# Designing an antibody against thioredoxin domain-containing protein 17

The target, thioredoxin domain-containing protein 17: MASCEEVSVSGYAEFTSAVRRLQGREIFALFSGSKDAGGESWCPDCVAAEPVVRSALNTLPEGAVFIYCQVGDRAYWKNKDNEFRKQLQLTAVPTLLKYGSPQKLVEEECLKPELVSMLFSED

The starting antibody Fv, with heavy (H:) and light (L:) chains each numbered sequentially: VH: QVQLQQSGAELVKPGASVKLSCKASGYDFTDSKMYWVKQRPGQGLEWIGEIKPDSGATNFNEKFKSKATLTVDKSSSTAYMQLSSLTSEDSAVYYCTRSPVFLYWGQGTLVTVSA VL: DIQMTQSPASLSVSVGETVTITCRASENVFKSVAWYQQKQGKSPQLLVYATDILVDGVPSRFSGSGSGTQYSLKINSLQSEDFGSYYCQHNYQTPWTFGGGTKLEIK

A model of the two together, with the target as the first chain:
Amino acid sequence: MASCEEVSVSGYAEFTSAVRRLQGREIFALFSGSKDAGGESWCPDCVAAEPVVRSALNTLPEGAVFIYCQVGDRAYWKNKDNEFRKQLQLTAVPTLLKYGSPQKLVEEECLKPELVSMLFSED
Amino acid sequence: QVQLQQSGAELVKPGASVKLSCKASGYDFTDSKMYWVKQRPGQGLEWIGEIKPDSGATNFNEKFKSKATLTVDKSSSTAYMQLSSLTSEDSAVYYCTRSPVFLYWGQGTLVTVSA
Amino acid sequence: DIQMTQSPASLSVSVGETVTITCRASENVFKSVAWYQQKQGKSPQLLVYATDILVDGVPSRFSGSGSGTQYSLKINSLQSEDFGSYYCQHNYQTPWTFGGGTKLEIK
């Protein structure tokens, strides 16, 4: 399979700019607690989910874009009024979704390899 | 270093209650679910339930719903499990373990129910 | 509830042999299977999750595989420190259930 296009963003403003730039494309996004200076997310579930999600990227539809979005540090995410919670109705990290669709996986669902593949393939 | 330090062994009488503790260190206590697991000698492992330390929200294995109560004290980074109406079937080692999956385990607390 | 049927219940093997432990789920668990090692008197330790992802620090002689309802843990070239009990577990939907265990004894 052809490799997918990946876009990495940090924070809500960069995420919305990326989505606007990619208008018309199928967009799948993983929202993850931001990585610290050591290169690892503060969110342990996000650390475990990332390899599961990345191993499934080859099942994305041709022409789709994968956005890896760091949502912010722990304090930002724990604030219930943050932009991701209010504007995208995200309730947890990790969250994997198809943008513009109700299809999503949250928390431990992102650790389930075939659910990730099913989300990526034509649903 | 992530560590889960459990309270010491308990010898209790049938019909009593016991409250076990699990003190977390080496991470932000509110980042991860805490699970509780039962192991009887020569038998397998059973998931009892889980608690989200941030919200206090719980989810239980139906088998243990009336037996176990889960709480947390965020100020001390400690999770608690109370077992009520103890019988000989409750004699076991009880573990606390932390997400993702069951990655980090406490050392276990032996509970012995004896007349 | 999803049942995990693990086999064999015990196994006596020599150092250097290859061991396969199997676990069958009563319904599809979508590769949401983990494997644990428990040495005598110690807590369980996670070896593998999501069927085939090794936890950092776990020796590469351990490997997981499977899909649907059938899953395996394989230990190549068994070492003396590998004896103990092994458990599979699904984490697809609650309750999180474990297999009955496999006691691995050194011959």

All structures, and all verdicts on whether binding rises, falls or holds, are computed rather than measured.

## Round 1

Problem: Is a variant with H:K33R, L:K31D and L:A50I predicted to bind more tightly or more loosely than the starting design?

Solution: Far more loosely, so the starting design remains the running best. There, H:Lys33 forms a salt bridge with target Glu108, while L:Lys31 and L:Ala50 rest against target Pro113. The variant cannot be placed reliably on the target. Reversed charge or extra bulk beside Pro113 may be responsible, but this round cannot separate the three substitutions.

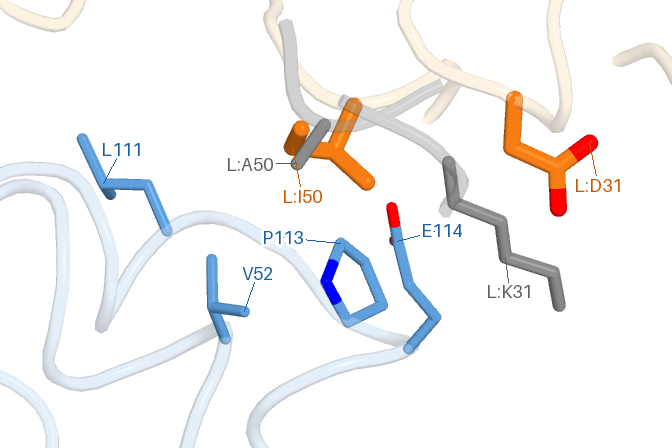
L:A50I and L:K31D with target Val52, Leu111, Pro113 and Glu114, showing old side chains in gray, new ones in orange and target residues in blue. The close-ups each come from a single predicted structure, whose polar contacts are dashed; the text counts only contacts that most of the models share.

## Round 2

Problem: Imagine changing the running best only by H:K52R. How would its affinity compare?

Solution: Predicted affinity is roughly unchanged, and lysine stays. Both side chains form a salt bridge with target Glu107, which suggests that either positive group can serve here.

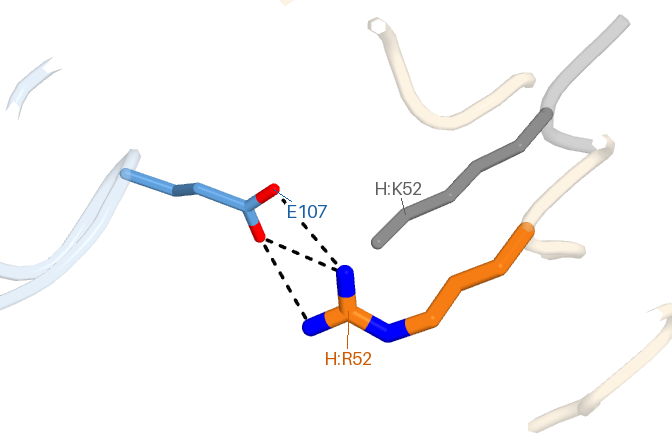
H:K52R with target Glu107.

## Round 3

Problem: How would you summarise the effect of H:V101A, L:F30L and L:I53L together?

Solution: Predicted binding is reduced, and none is kept. In the running best, H:Val101 contacts target Leu111, L:Phe30 lies against target Glu114, and L:Ile53 meets target Pro51 and Val52. The variant has no dependable bound structure. All three side chains remain hydrophobic, so size and shape probably matter at one or more of these positions.

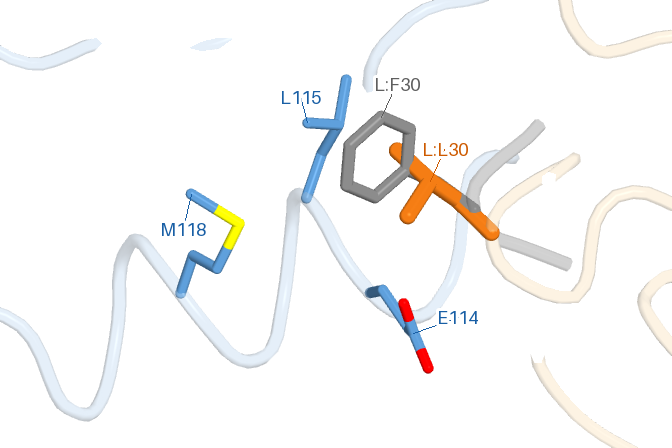
L:F30L with target Glu114, Leu115 and Met118.

## Round 4

Problem: Would L:F30H be a gain or a loss for binding?

Solution: A predicted gain, and it enters the running best. In CDR-L1, phenylalanine lies against target Glu114 but has no polar group to offer it. Histidine preserves the contact and adds a hydrogen bond to that glutamate. A polar ring appears to suit this acidic neighbour better.

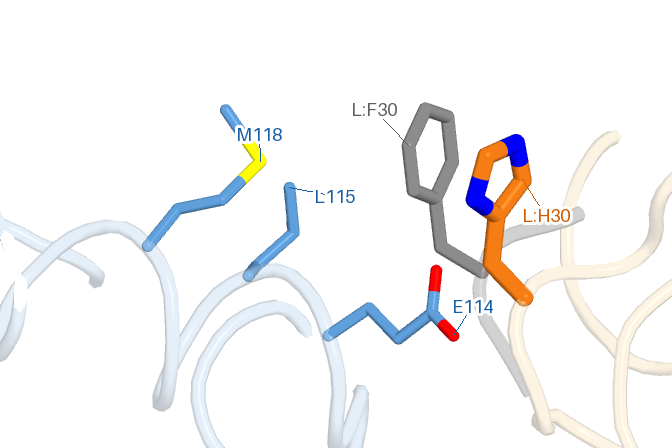
L:F30H with target Glu114, Leu115 and Met118.

## Round 5

Problem: Evaluate H:K33R alone: better binder, worse binder, or equivalent?

Solution: Equivalent in the prediction, so lysine stays. Arginine preserves the salt bridge from CDR-H1 to target Glu108, and H:Pro100 picks up a contact with target Leu111 to no evident benefit. The loss in round 1 therefore more likely reflects the light-chain substitutions or the combination.

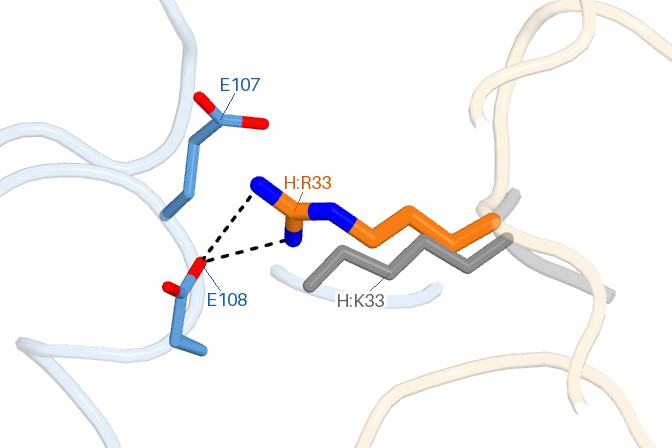
H:K33R with target Glu107 and Glu108.

## Round 6

Problem: Relative to the running best, is the H:S32W variant a tighter or a looser binder?

Solution: It is predicted to be looser and is set aside. This CDR-H1 serine only grazes target Pro44, whereas tryptophan presses against Cys43, Pro44 and Asp45. Meanwhile, H:Pro100 loses target Pro44 and Ala48 and gains Leu111. The large ring may win its contacts at the cost of disturbing the fit of CDR-H3.

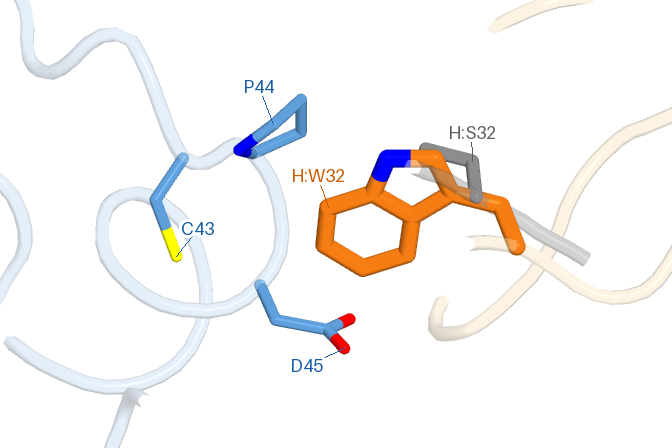
H:S32W with target Cys43, Pro44 and Asp45.

## Round 7

Problem: Suppose the running best acquires H:D28F, H:P100G and L:S32Y. What happens to its affinity?

Solution: Computed affinity is far lower, and all three are dropped. Beforehand, H:Asp28 forms a salt bridge with target Arg74, H:Pro100 sits against target Pro44, Asp45 and Ala48, and L:Ser32 brushes target Lys112 and Pro113. No trustworthy complex emerges for the variant. Lost charge, a more flexible CDR-H3 and crowding by tyrosine are all plausible causes, but none is isolated.

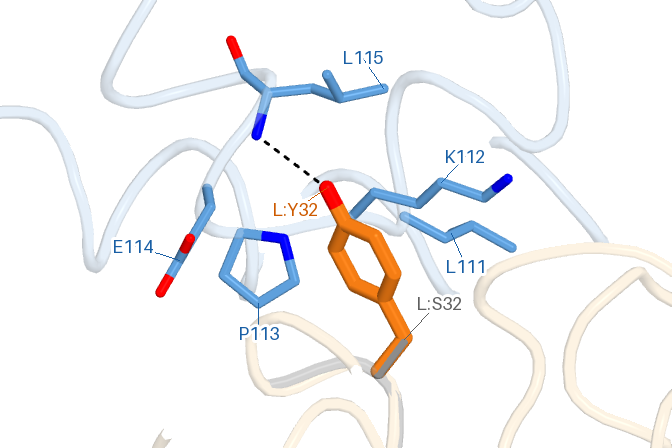
L:S32Y with target Leu111, Lys112, Pro113, Glu114 and Leu115.

## Round 8

Problem: In brief, what does L:Y49I do to binding?

Solution: It reduces predicted binding, so tyrosine stays. Although a framework residue, L:Tyr49 contacts target Ala48 and Val52 and forms a hydrogen bond to the Ala48 backbone. Isoleucine, shorter and without a hydroxyl, retains only Val52. H:Pro100 also trades target Pro44, Asp45 and Ala48 for Glu108 and Leu111, suggesting that the tyrosine helps seat the antibody on this helix.

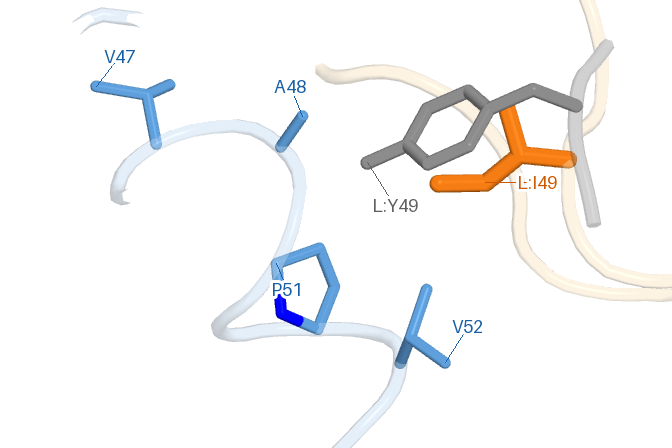
L:Y49I with target Val47, Ala48, Pro51 and Val52.

## Round 9

Problem: Does binding gain or lose from H:S99R?

Solution: The prediction is a large loss, and the running best stands. This CDR-H3 serine makes only marginal contact with target Asp45. Arginine might seem a natural partner for that acid, but the variant cannot be positioned with confidence. There may be too little room for so long a side chain.

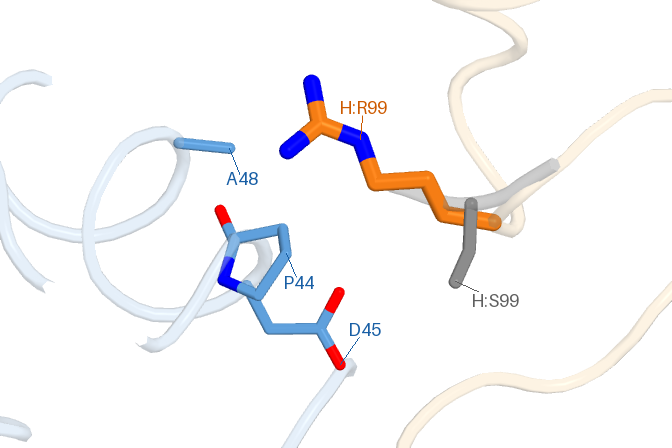
H:S99R, laid onto the earlier design's pose, with target Pro44, Asp45 and Ala48.

## Round 10

Problem: Does H:D31N make a better, worse or equivalent binder?

Solution: A worse one, as modelled, so aspartate stays. From CDR-H1, H:Asp31 forms salt bridges with target Arg74 and Lys78. Asparagine loses both and only skims target Trp42, Asp45 and Glu107, while H:Pro100 exchanges target Pro44 for Leu111. Because aspartate and asparagine are close in size, the missing charge is the likely cause.

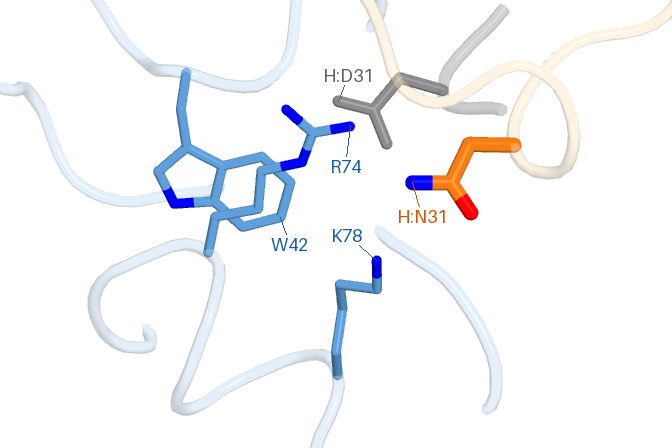
H:D31N with target Trp42, Arg74 and Lys78.

## Round 11

Problem: Does the L:Y92W variant bind more tightly or more loosely than the running best?

Solution: Far more tightly, by prediction, and it becomes the running best. The backbone hydrogen bond between this CDR-L3 position and target Lys112 survives, and tryptophan adds packing against Lys112 and Leu115. Its broader ring probably covers the leucine and the hydrocarbon stem of the lysine more effectively.

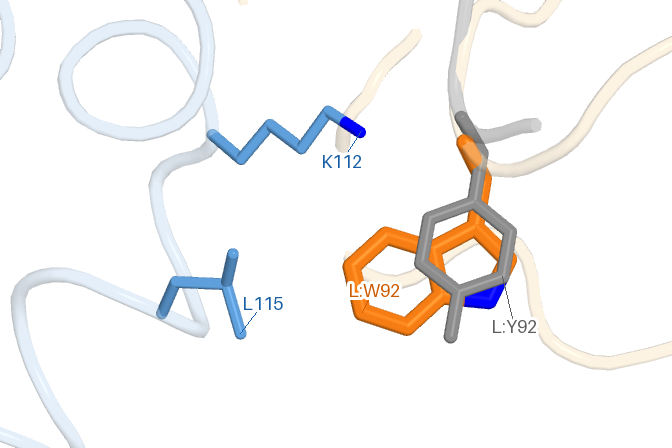
L:Y92W with target Lys112 and Leu115.

## Round 12

Problem: Picture the running best with H:D54E as its only change. How would affinity compare?

Solution: Expected affinity is comparable, and the substitution is not kept. Neither acid makes a lasting contact with the target from this CDR-H2 position, so the extra length seems to have nothing to act on.

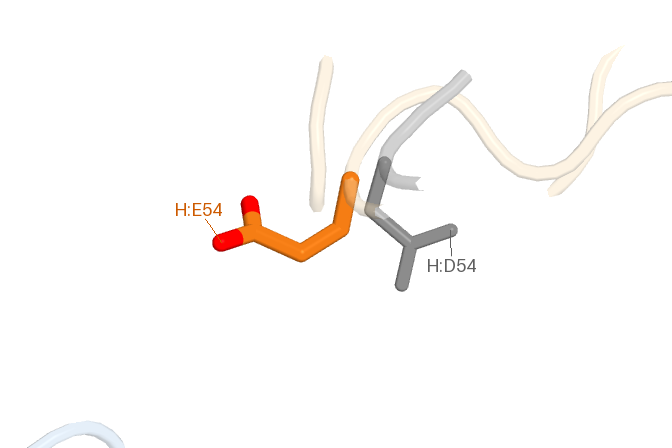
H:D54E, with no target residue near enough to draw.

## Round 13

Problem: How would you sum up the consequence of H:D28E?

Solution: Predicted binding is about the same, and the running best stands. In CDR-H1, aspartate forms a salt bridge with target Arg74, whereas glutamate lies against that arginine without one. The packing may offset the lost bridge.

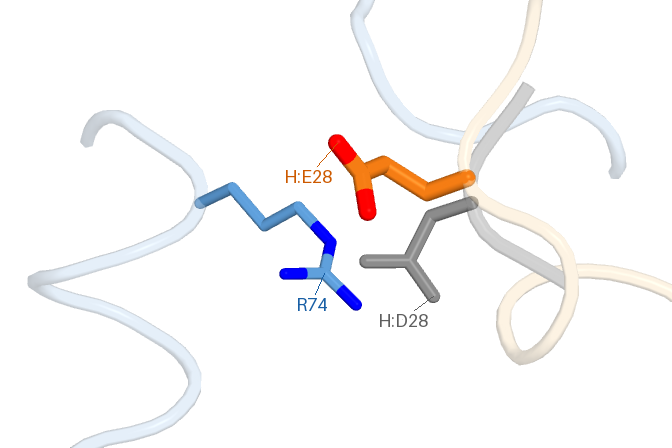
H:D28E with target Arg74.

## Round 14

Problem: Would H:D28E, H:K52R and H:S99G together be a gain or a loss?

Solution: A predicted gain, and all three are carried forward. H:Glu28 now keeps the salt bridge to target Arg74 and packs against it too. H:Arg52 forms a salt bridge with target Glu107, which the lysine by this stage hardly reaches. H:Gly99 gives up serine's faint contact with target Asp45, and H:Pro100 loses target Ala48.

H:D28E made little difference alone, as did H:K52R in the starting design. Glycine may let CDR-H3 settle in a way that helps both bridges form, but it is untested alone, so the credit belongs to the combination.

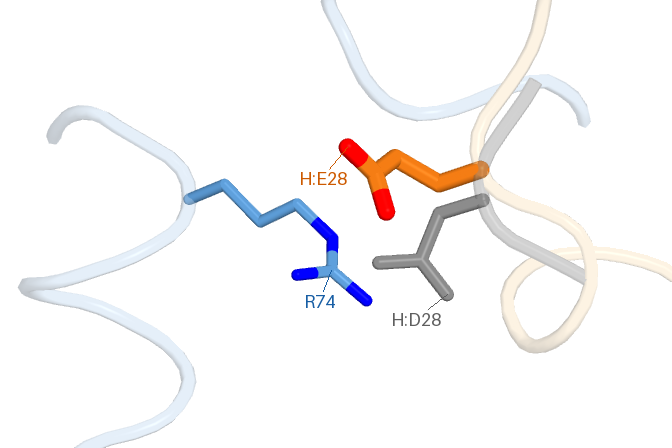
H:D28E with target Arg74.

## What this target wants

The best design overall comes from round 14 and is predicted to bind far better than the start, with a confidently modelled interface. It carries H:D28E, H:K52R, H:S99G, L:F30H and L:Y92W.

Its sequence: VH: QVQLQQSGAELVKPGASVKLSCKASGYEFTDSKMYWVKQRPGQGLEWIGEIRPDSGATNFNEKFKSKATLTVDKSSSTAYMQLSSLTSEDSAVYYCTRGPVFLYWGQGTLVTVSA VL: DIQMTQSPASLSVSVGETVTITCRASENVHKSVAWYQQKQGKSPQLLVYATDILVDGVPSRFSGSGSGTQYSLKINSLQSEDFGSYYCQHNWQTPWTFGGGTKLEIK

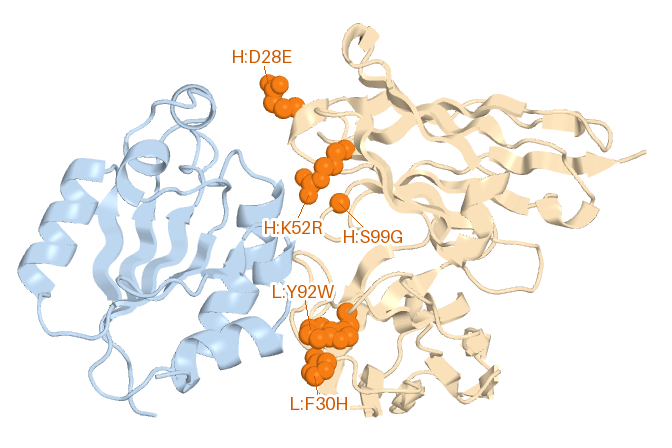
The final complex, with the target in pale blue, the binder in pale orange and side chains that differ from the start as orange spheres.

On the light chain, the predictions favor rings matched to their surroundings: tryptophan at L:92 against target Lys112 and Leu115, hydrogen-bonding histidine at L:30 beside target Glu114, and tyrosine at L:49 against target Ala48 and Val52. Around them, L:Lys31 and L:Ala50 cover target Pro113, and L:Ile53 covers target Pro51 and Val52.

On the heavy chain, they favor complementary charges. H:Asp31 pairs with target Arg74 and Lys78, supported by an acid at H:28, while lysine or arginine at H:33 and H:52 faces target Glu108 and Glu107, respectively. In CDR-H3, the favored design has a small residue at H:99 and keeps H:Pro100 against target Pro44 and Asp45.

The predictions argue against bulk at H:32 or H:99, neutralising H:Asp31, and exchanging L:Tyr49 for a shorter aliphatic side chain. A larger residue appears most useful where it adds contact while leaving the existing interactions in place.